The target was a bacterial adenine-specific DNA methyltransferase, or possibly one domain of it. Its site was a mostly helical surface with an adjoining loop, mixing aromatic and aliphatic side chains with charged ones.

Target sequence: MATRSTKINQKADLIWAIADKLTGVYKPHEYGDVILPLTVIRRFDCILCDTKDAVLKKYDEVKNLLMKDVLLRKTSKFYFYNTSKYTFERLMDDPDHIEYNFRDYLNGFSENVQNILEKFKFDGHITTMANKGIFYIVLKEYTTDRGNLHPDEISNLEMGYIFEKIIRRFSESHNEDAGQQSGD

Starting design, a 67-residue minibinder: MDYENLTEEELEELDEKQKKDFERLVKRALLAKEYGKLKSNPEWQKMSKEERKKVMEEFLKRLRKYM

The predicted pose of the binder on its target:
Amino acid sequence: MATRSTKINQKADLIWAIADKLTGVYKPHEYGDVILPLTVIRRFDCILCDTKDAVLKKYDEVKNLLMKDVLLRKTSKFYFYNTSKYTFERLMDDPDHIEYNFRDYLNGFSENVQNILEKFKFDGHITTMANKGIFYIVLKEYTTDRGNLHPDEISNLEMGYIFEKIIRRFSESHNEDAGQQSGD
Amino acid sequence: MDYENLTEEELEELDEKQKKDFERLVKRALLAKEYGKLKSNPEWQKMSKEERKKVMEEFLKRLRKYM
């Protein structure tokens, strides 16, 4: 209990750090619309990391085969995979092209993940953050120790508590904005 | 890799467990997105603090269903 609570509280620091970067670009009640899909994508990134290079090598061998999807899932050891050369960590090497490179990264996901990403309608948020010059620093927060969402560190149950933290944190933001003087 | 040495049954079991884990994560994330969409509704502004809390707790109850 105490160990789980401590891990969840440490992830709350990530949520706060990202929210700080979104200030002035998004309204507080919109922060969850950005943070939730990015946190899901980062969870996928962390799940896949140990088999990523094997998947990339296998992809070169099987990309034109009808059974490609089955073979790549077997190689990743998960129900999904990513064939882009990028991970969150590798994206940090080229900040000037972060928008293009992140879209390449997302296009590397297996179809089942891409279908989910379409439901988030996250593409517009990528554009907004990149145009405002904050996308790289937002993604960078996920590459710190507190942004580590590897299953060995954070169980599926604990991911659920992280989503609860995000929801609770941003549920009351509109009332706070109503009493706050806007900066001119 | 000796991936090809797995029996058909072993492959099917792995696939089903991984599919369930994937679907639970996805359902939780999409439910959280649904909650965010509700908060964008103008009627949210008209709710009392207690009404908003009740709506939030109901979504959290649904989220826990997939944990």

All structures and binding outcomes here were computed predictions, and none was measured in an assay.

The first trial made the swap Q45I in the binder's second helix, where Gln45 had no lasting contact with the target. As modeled, it left binding unaffected. Ile45 found no partner either, which probably explains the indifference, and the starting sequence remained the working design.

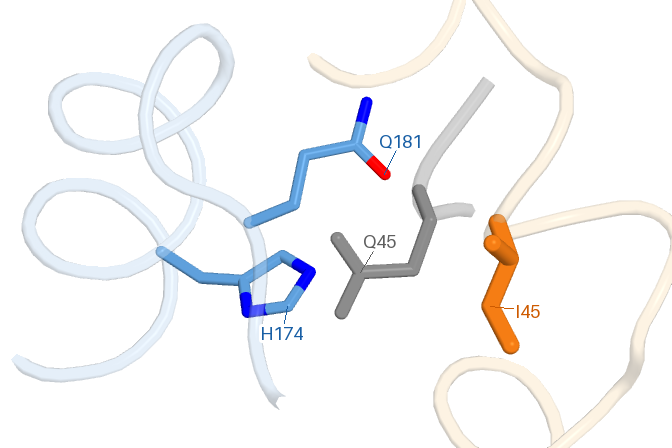
Q45I near target His174 and Gln181, with the old side chain gray, the new one orange and target residues blue. These views use one predicted model apiece and draw its polar contacts as dashes; the discussion ignores those that don't recur across predictions.

Next, R52G removed a third-helix arginine that only grazed the target's Asn175. The binder was predicted to hold as tightly as the working design. Gly52 made no stable contact and the pose shifted, but the arginine had apparently contributed little.

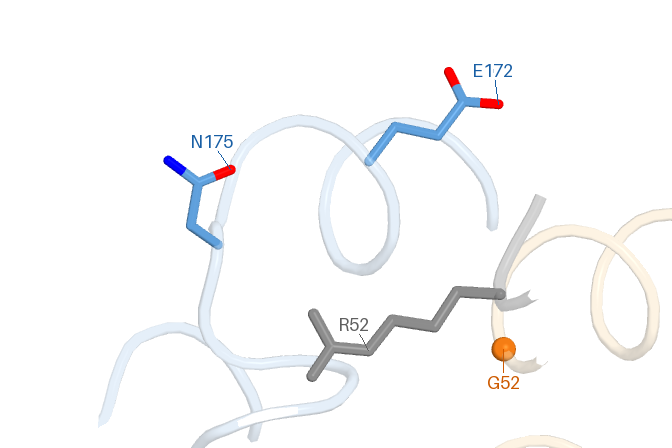
R52G beside target Glu172 and Asn175.

Y3K and R52K were then tried together. Tyr3, in the binder's opening loop, lay against target Lys74 and hydrogen-bonded to its backbone, while Arg52 brushed target Asn175. The pair made an equivalent binder in the prediction. Lys3 let go of the target and Lys52 hydrogen-bonded to Asn175, so the changes either offset each other or mattered little.

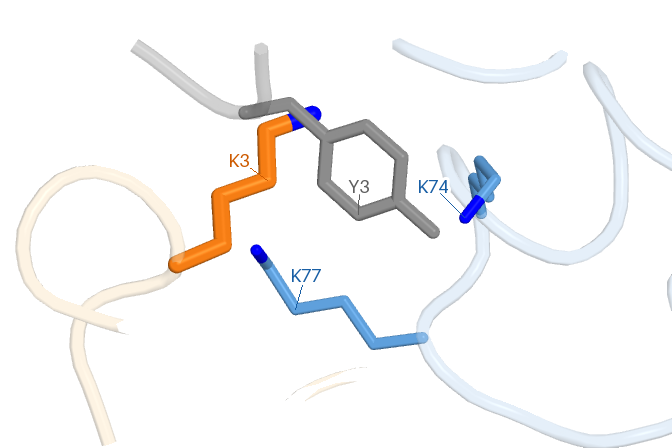
Y3K near target Lys74 and Lys77, with the old binder overlaid on the new pose.

R52K alone kept the positive charge of the arginine that skimmed target Asn175. The computed result was parity with the working design. This time the lysine merely brushed Asn175, suggesting that its hydrogen bond was not dependable.

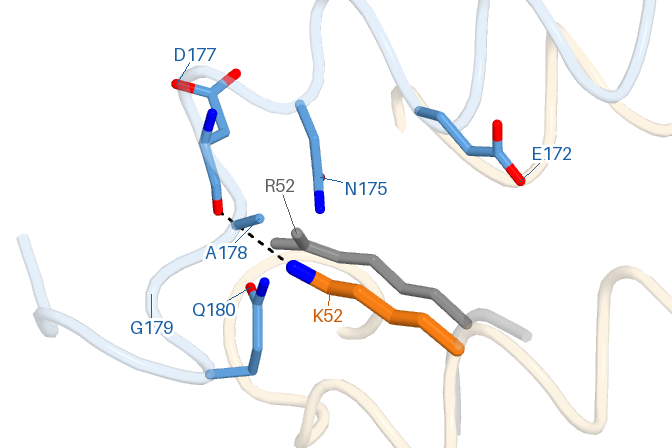
R52K among target residues including Glu172, Asn175 and Asp177.

Another trial combined K19M and W44T. The binder's Lys19, in the first helix, rested on target Tyr79, and its Trp44, in the second, lightly touched target Ser171. The predicted result was a loss of binding. The variant could not be placed reliably on the target, so contacts offered no explanation. Losing a large tryptophan may have unsettled the binder's own fold, but neither swap was tested alone, and both were dropped.

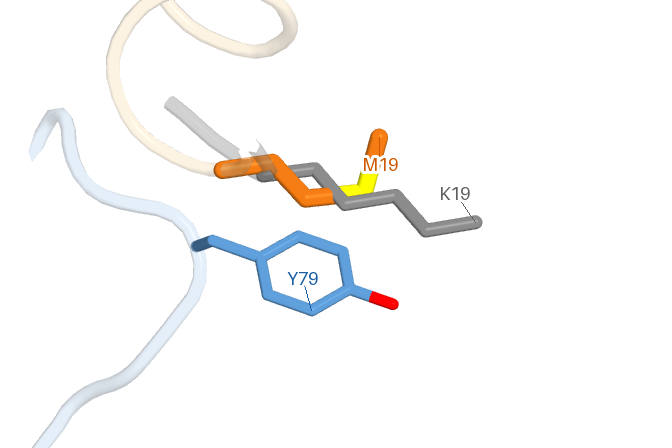
K19M beside target Tyr79.

Y3K by itself replaced the tyrosine lying on target Lys74. In the model, binding appeared unchanged. Lys3 settled against target Lys77 and made a backbone hydrogen bond, as might be expected of a loop with several comparable resting places.

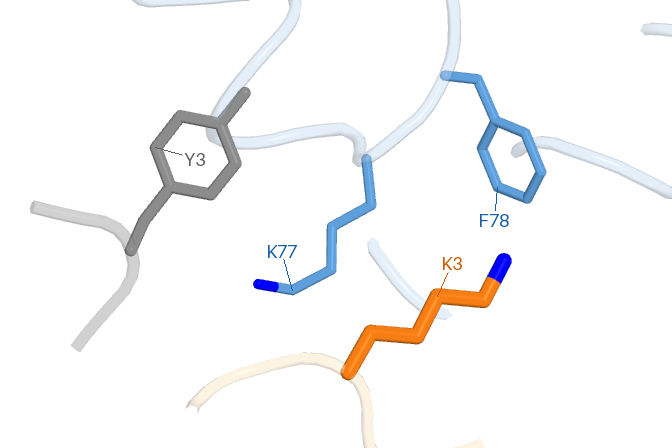
Y3K near target Lys77 and Phe78, with the old binder superposed on the new pose.

R52A put a small, helix-favoring residue in place of the arginine at the edge of target Asn175. This binder was expected to bind as tightly as the working design. Ala52 had no persistent contact. With glycine, lysine and alanine all tolerated, neither length nor charge seemed important here.

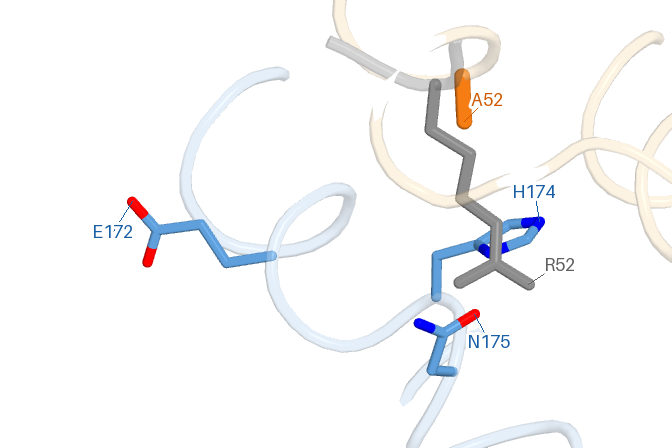
R52A near target Glu172, His174 and Asn175.

D15L replaced a first-helix aspartate that formed a salt bridge with target Arg73. Relative to the working design, it gave an equivalent predicted binder. Leu15 leaned on target Lys77 and Phe78. Elsewhere, the binder's Asp21 gained a hydrogen bond to target Asn156, while its Gln18 lost one to the Lys77 backbone. These exchanges may have roughly balanced.

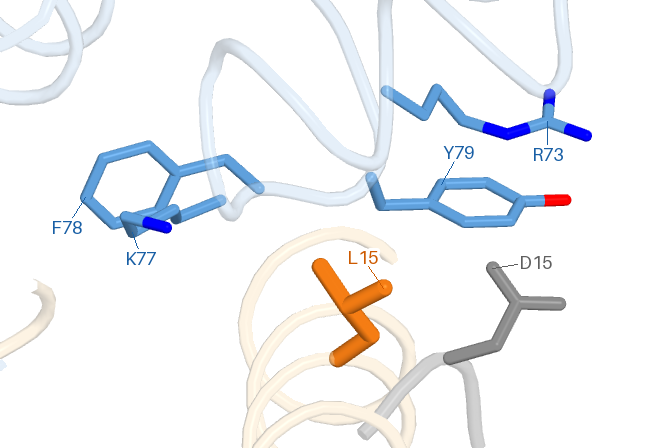
D15L with target Arg73, Lys77, Phe78 and Tyr79.

L30I and M67A came as a pair. The binder's Leu30, in the first helix, met target Lys119 and Phe120, and its terminal Met67 lay across target Leu157, Gly160 and Tyr161. Computed binding came out level with the working design. Ile30 only grazed Lys119, and Ala67 scarcely reached Leu157, so neither original set of contacts seemed essential.

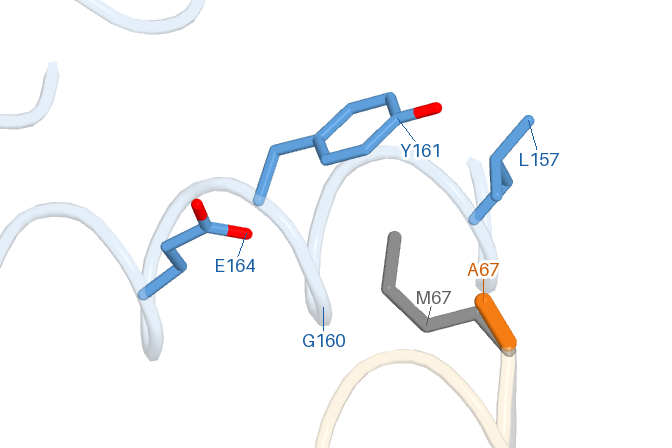
M67A beside target Leu157, Gly160, Tyr161 and Glu164.

Y3W enlarged the loop aromatic that touched target Lys74 and bonded to its backbone. No change in binding was predicted. Trp3 spanned target Lys74 and Lys77 without the hydrogen bond. Since lysine had served equally well, this position probably had little influence.

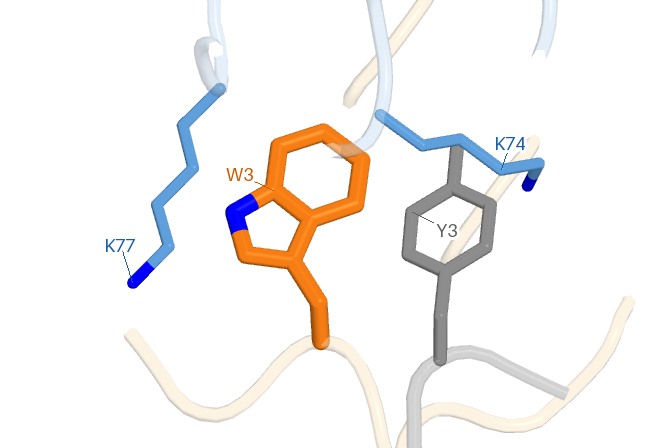
Y3W near target Lys74 and Lys77, with the old binder overlaid on the new pose.

Y3K returned alongside Y35F. Tyr3 had its contact with target Lys74, while the binder's first-helix Tyr35 sat against target Ile167 and Ser171, hydrogen-bonding to the serine. The modeled pair appeared to leave binding unaffected. Lys3 made no lasting contact, and Phe35 kept both neighbors without the hydrogen bond, suggesting that the hydroxyl was dispensable.

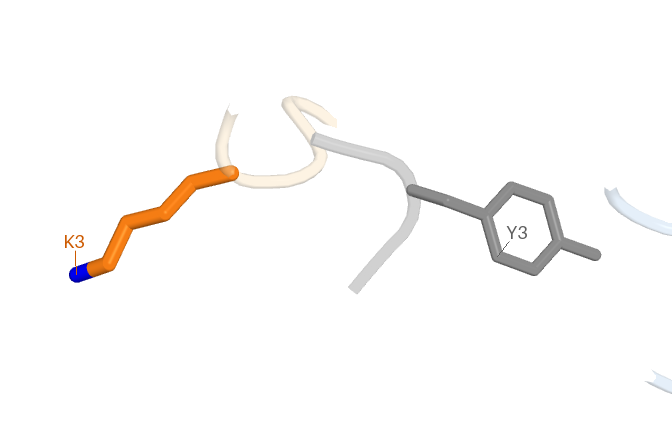
Y3K, with the old binder laid onto the new pose and no target residue near enough to draw.

R28Y was paired with R64T. The binder's first-helix Arg28 touched target Phe163 and hydrogen-bonded to the backbone of target Asn156. Its third-helix Arg64 formed a salt bridge with target Glu164, close to the like charge of target Arg168. The variant was predicted to bind as tightly as the working design. Tyr28 lay on target Gly160 and Phe163, while Thr64 fell out of contact. Ring packing and relief of repulsion may have compensated for the lost polar bonds.

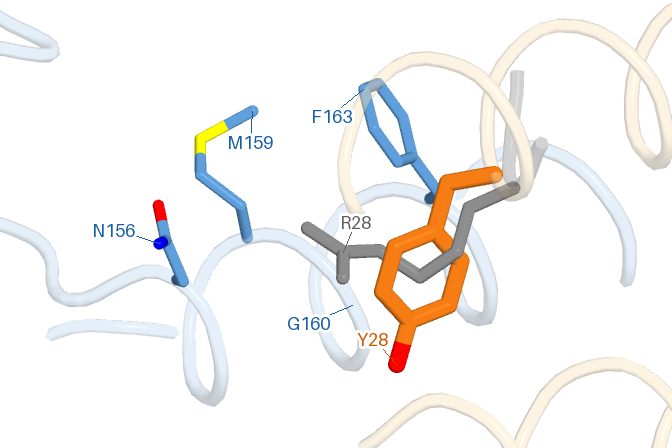
R28Y with target Asn156, Met159, Gly160 and Phe163.

L30F and Q45F introduced two aromatics, replacing the leucine against target Lys119 and Phe120 and a glutamine with no regular partner. They made an equivalent binder by prediction. Phe30 additionally reached target Ile116, and Phe45 skimmed target His174, but extra bulk at these positions apparently bought little. The working design was still the starting sequence.

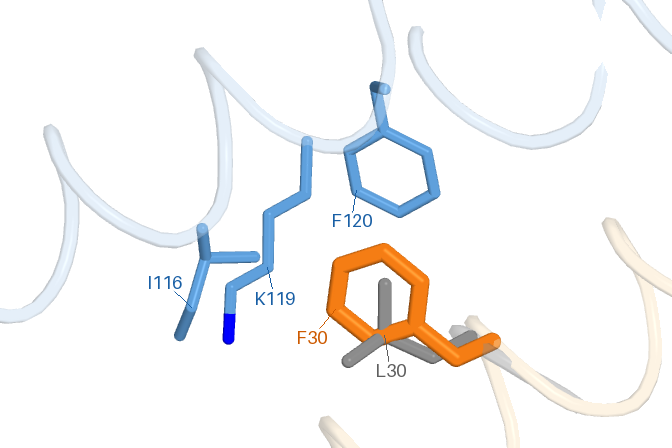
L30F beside target Ile116, Lys119 and Phe120.

L25F changed the middle of the first helix, where Leu25 nestled against target Arg43, Phe44 and Phe163. The predicted result was a gain over the working design. Phe25 retained those neighbors and also reached target Val40. Elsewhere, the binder's Lys33 gained a hydrogen bond to the backbone of target Lys119, while its Tyr3 and Leu11 stopped packing against target Lys74. The larger ring probably filled this mostly hydrophobic patch more completely, with two target phenylalanines as suitable partners. L25F was carried forward.

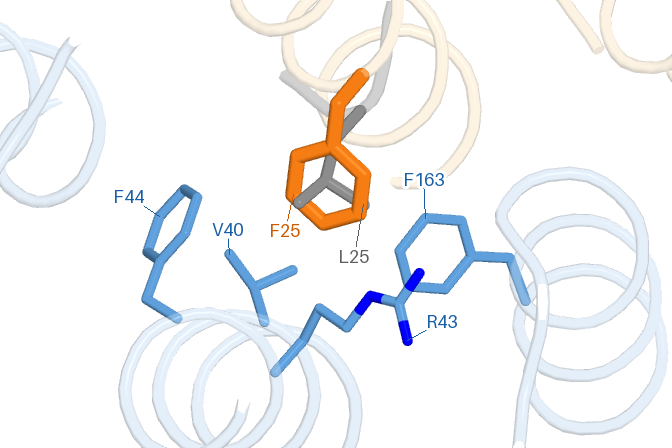
L25F among target Val40, Arg43, Phe44 and Phe163.

On that background, K19R replaced the lysine resting on target Tyr79. The prediction was no change in binding. Arg19 lay on the same ring, presumably because either long, positively charged side chain could cover it. The swap was not kept.

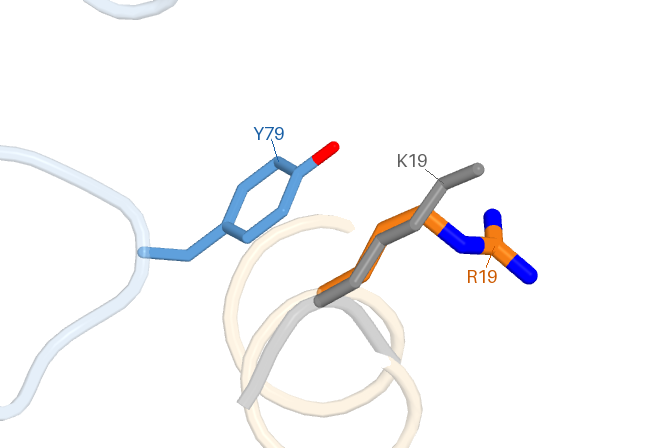
K19R beside target Tyr79.

R28D and Y35W followed. In the working design, Arg28 leaned on target Phe163, and Tyr35 contacted target Ile167 and hydrogen-bonded to target Ser171. As modeled, the swaps impaired binding. Asp28 hardly reached Phe163, Trp35 kept only Ile167, and the binder's Met67 came away from target Gly160 and Tyr161. Tyr28 and Phe35 had been tolerated in earlier pairs, so lost packing seemed a likelier cause than the missing hydrogen bond. Aspartate may have been too short and polar, or tryptophan too bulky, but the trial could not separate them. Neither was kept.

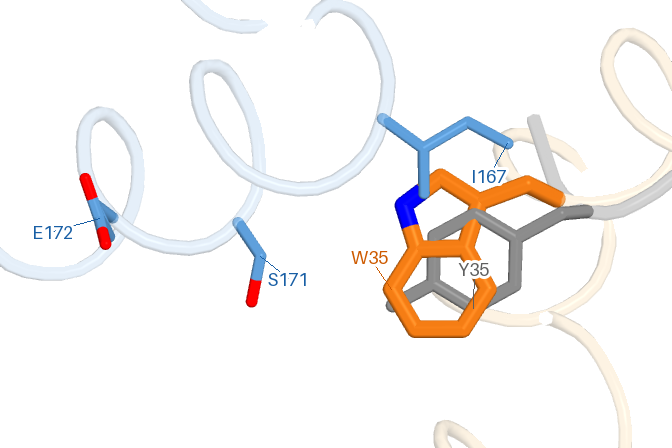
Y35W near target Ile167, Ser171 and Glu172.

D15E and F22V were made together in the first helix. Asp15 formed a salt bridge with target Arg73 and touched target Tyr79, while Phe22 contacted the target's Phe44, Tyr79, Phe80, Asn112 and Val113. Following these swaps, the binder was predicted to bind far more tightly. Glu15 kept the salt bridge and lay against both Arg73 and Tyr79, whereas Val22 retained only Phe44 and Tyr79.

The pose also shifted. The binder's Leu11 returned to target Lys74, its Gln18 hydrogen-bonded to the backbone of target Tyr79, and its Val26 reached target Phe120. In exchange, its Lys33 left target Lys119 and its Glu57 lost a salt bridge to target Arg168. A smaller residue at 22 may have let the helix seat better, and the longer acid may have reached its partners more comfortably, though neither swap can be credited alone. Both were kept.

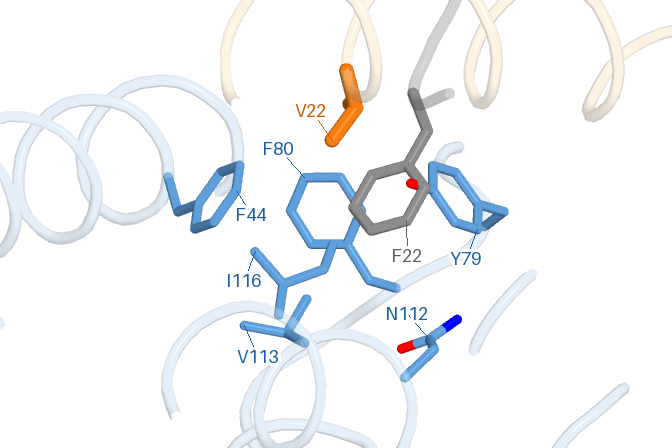
F22V with target Phe44, Tyr79, Phe80, Asn112, Val113 and Ile116.

The best design overall thus carried D15E, F22V and L25F, and its predicted binding was far better than that of the starting design.

Final sequence: MDYENLTEEELEELEEKQKKDVERFVKRALLAKEYGKLKSNPEWQKMSKEERKKVMEEFLKRLRKYM

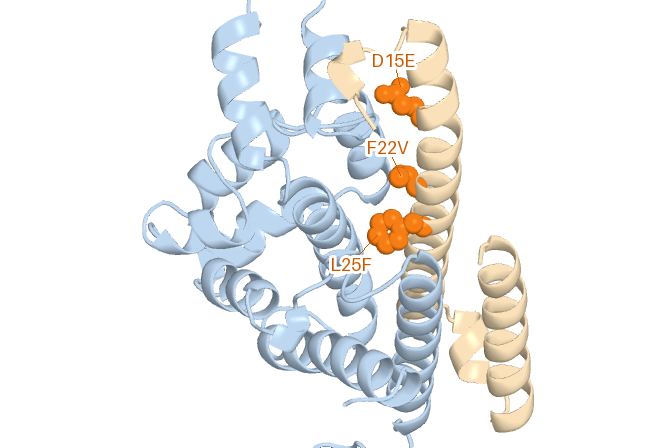
The final complex, with the target pale blue, the binder pale orange and the side chains changed by D15E, F22V and L25F as orange spheres.

Taken together, the predictions favored a long first helix laying a well-fitted hydrophobic face across the target's Val40, Phe44, Ile116, Phe120 and Phe163. On the binder, that meant an aromatic ring at 25, flanked by compact Val22, Val26 and Ala29, with valine at 22 favored in combination with glutamate at 15. At one end, the binder's Glu15 paired with target Arg73, its Gln18 bonded to the target loop's backbone, and a long basic residue at 19 covered target Tyr79. Farther along, the models accepted arginine or tyrosine at binder position 28 against target Phe163, and tyrosine or phenylalanine at 35 against target Ile167. The binder's Leu60 and Leu63 added nonpolar contacts from the third helix, though they were never varied.

Binder positions 3, 45 and 52 tolerated change without predicted benefit. The combinations to avoid were K19M with W44T and R28D with Y35W. Bulk alone was a poor guide, since the favored design had a larger side chain at 25 and a smaller one just a helical turn away.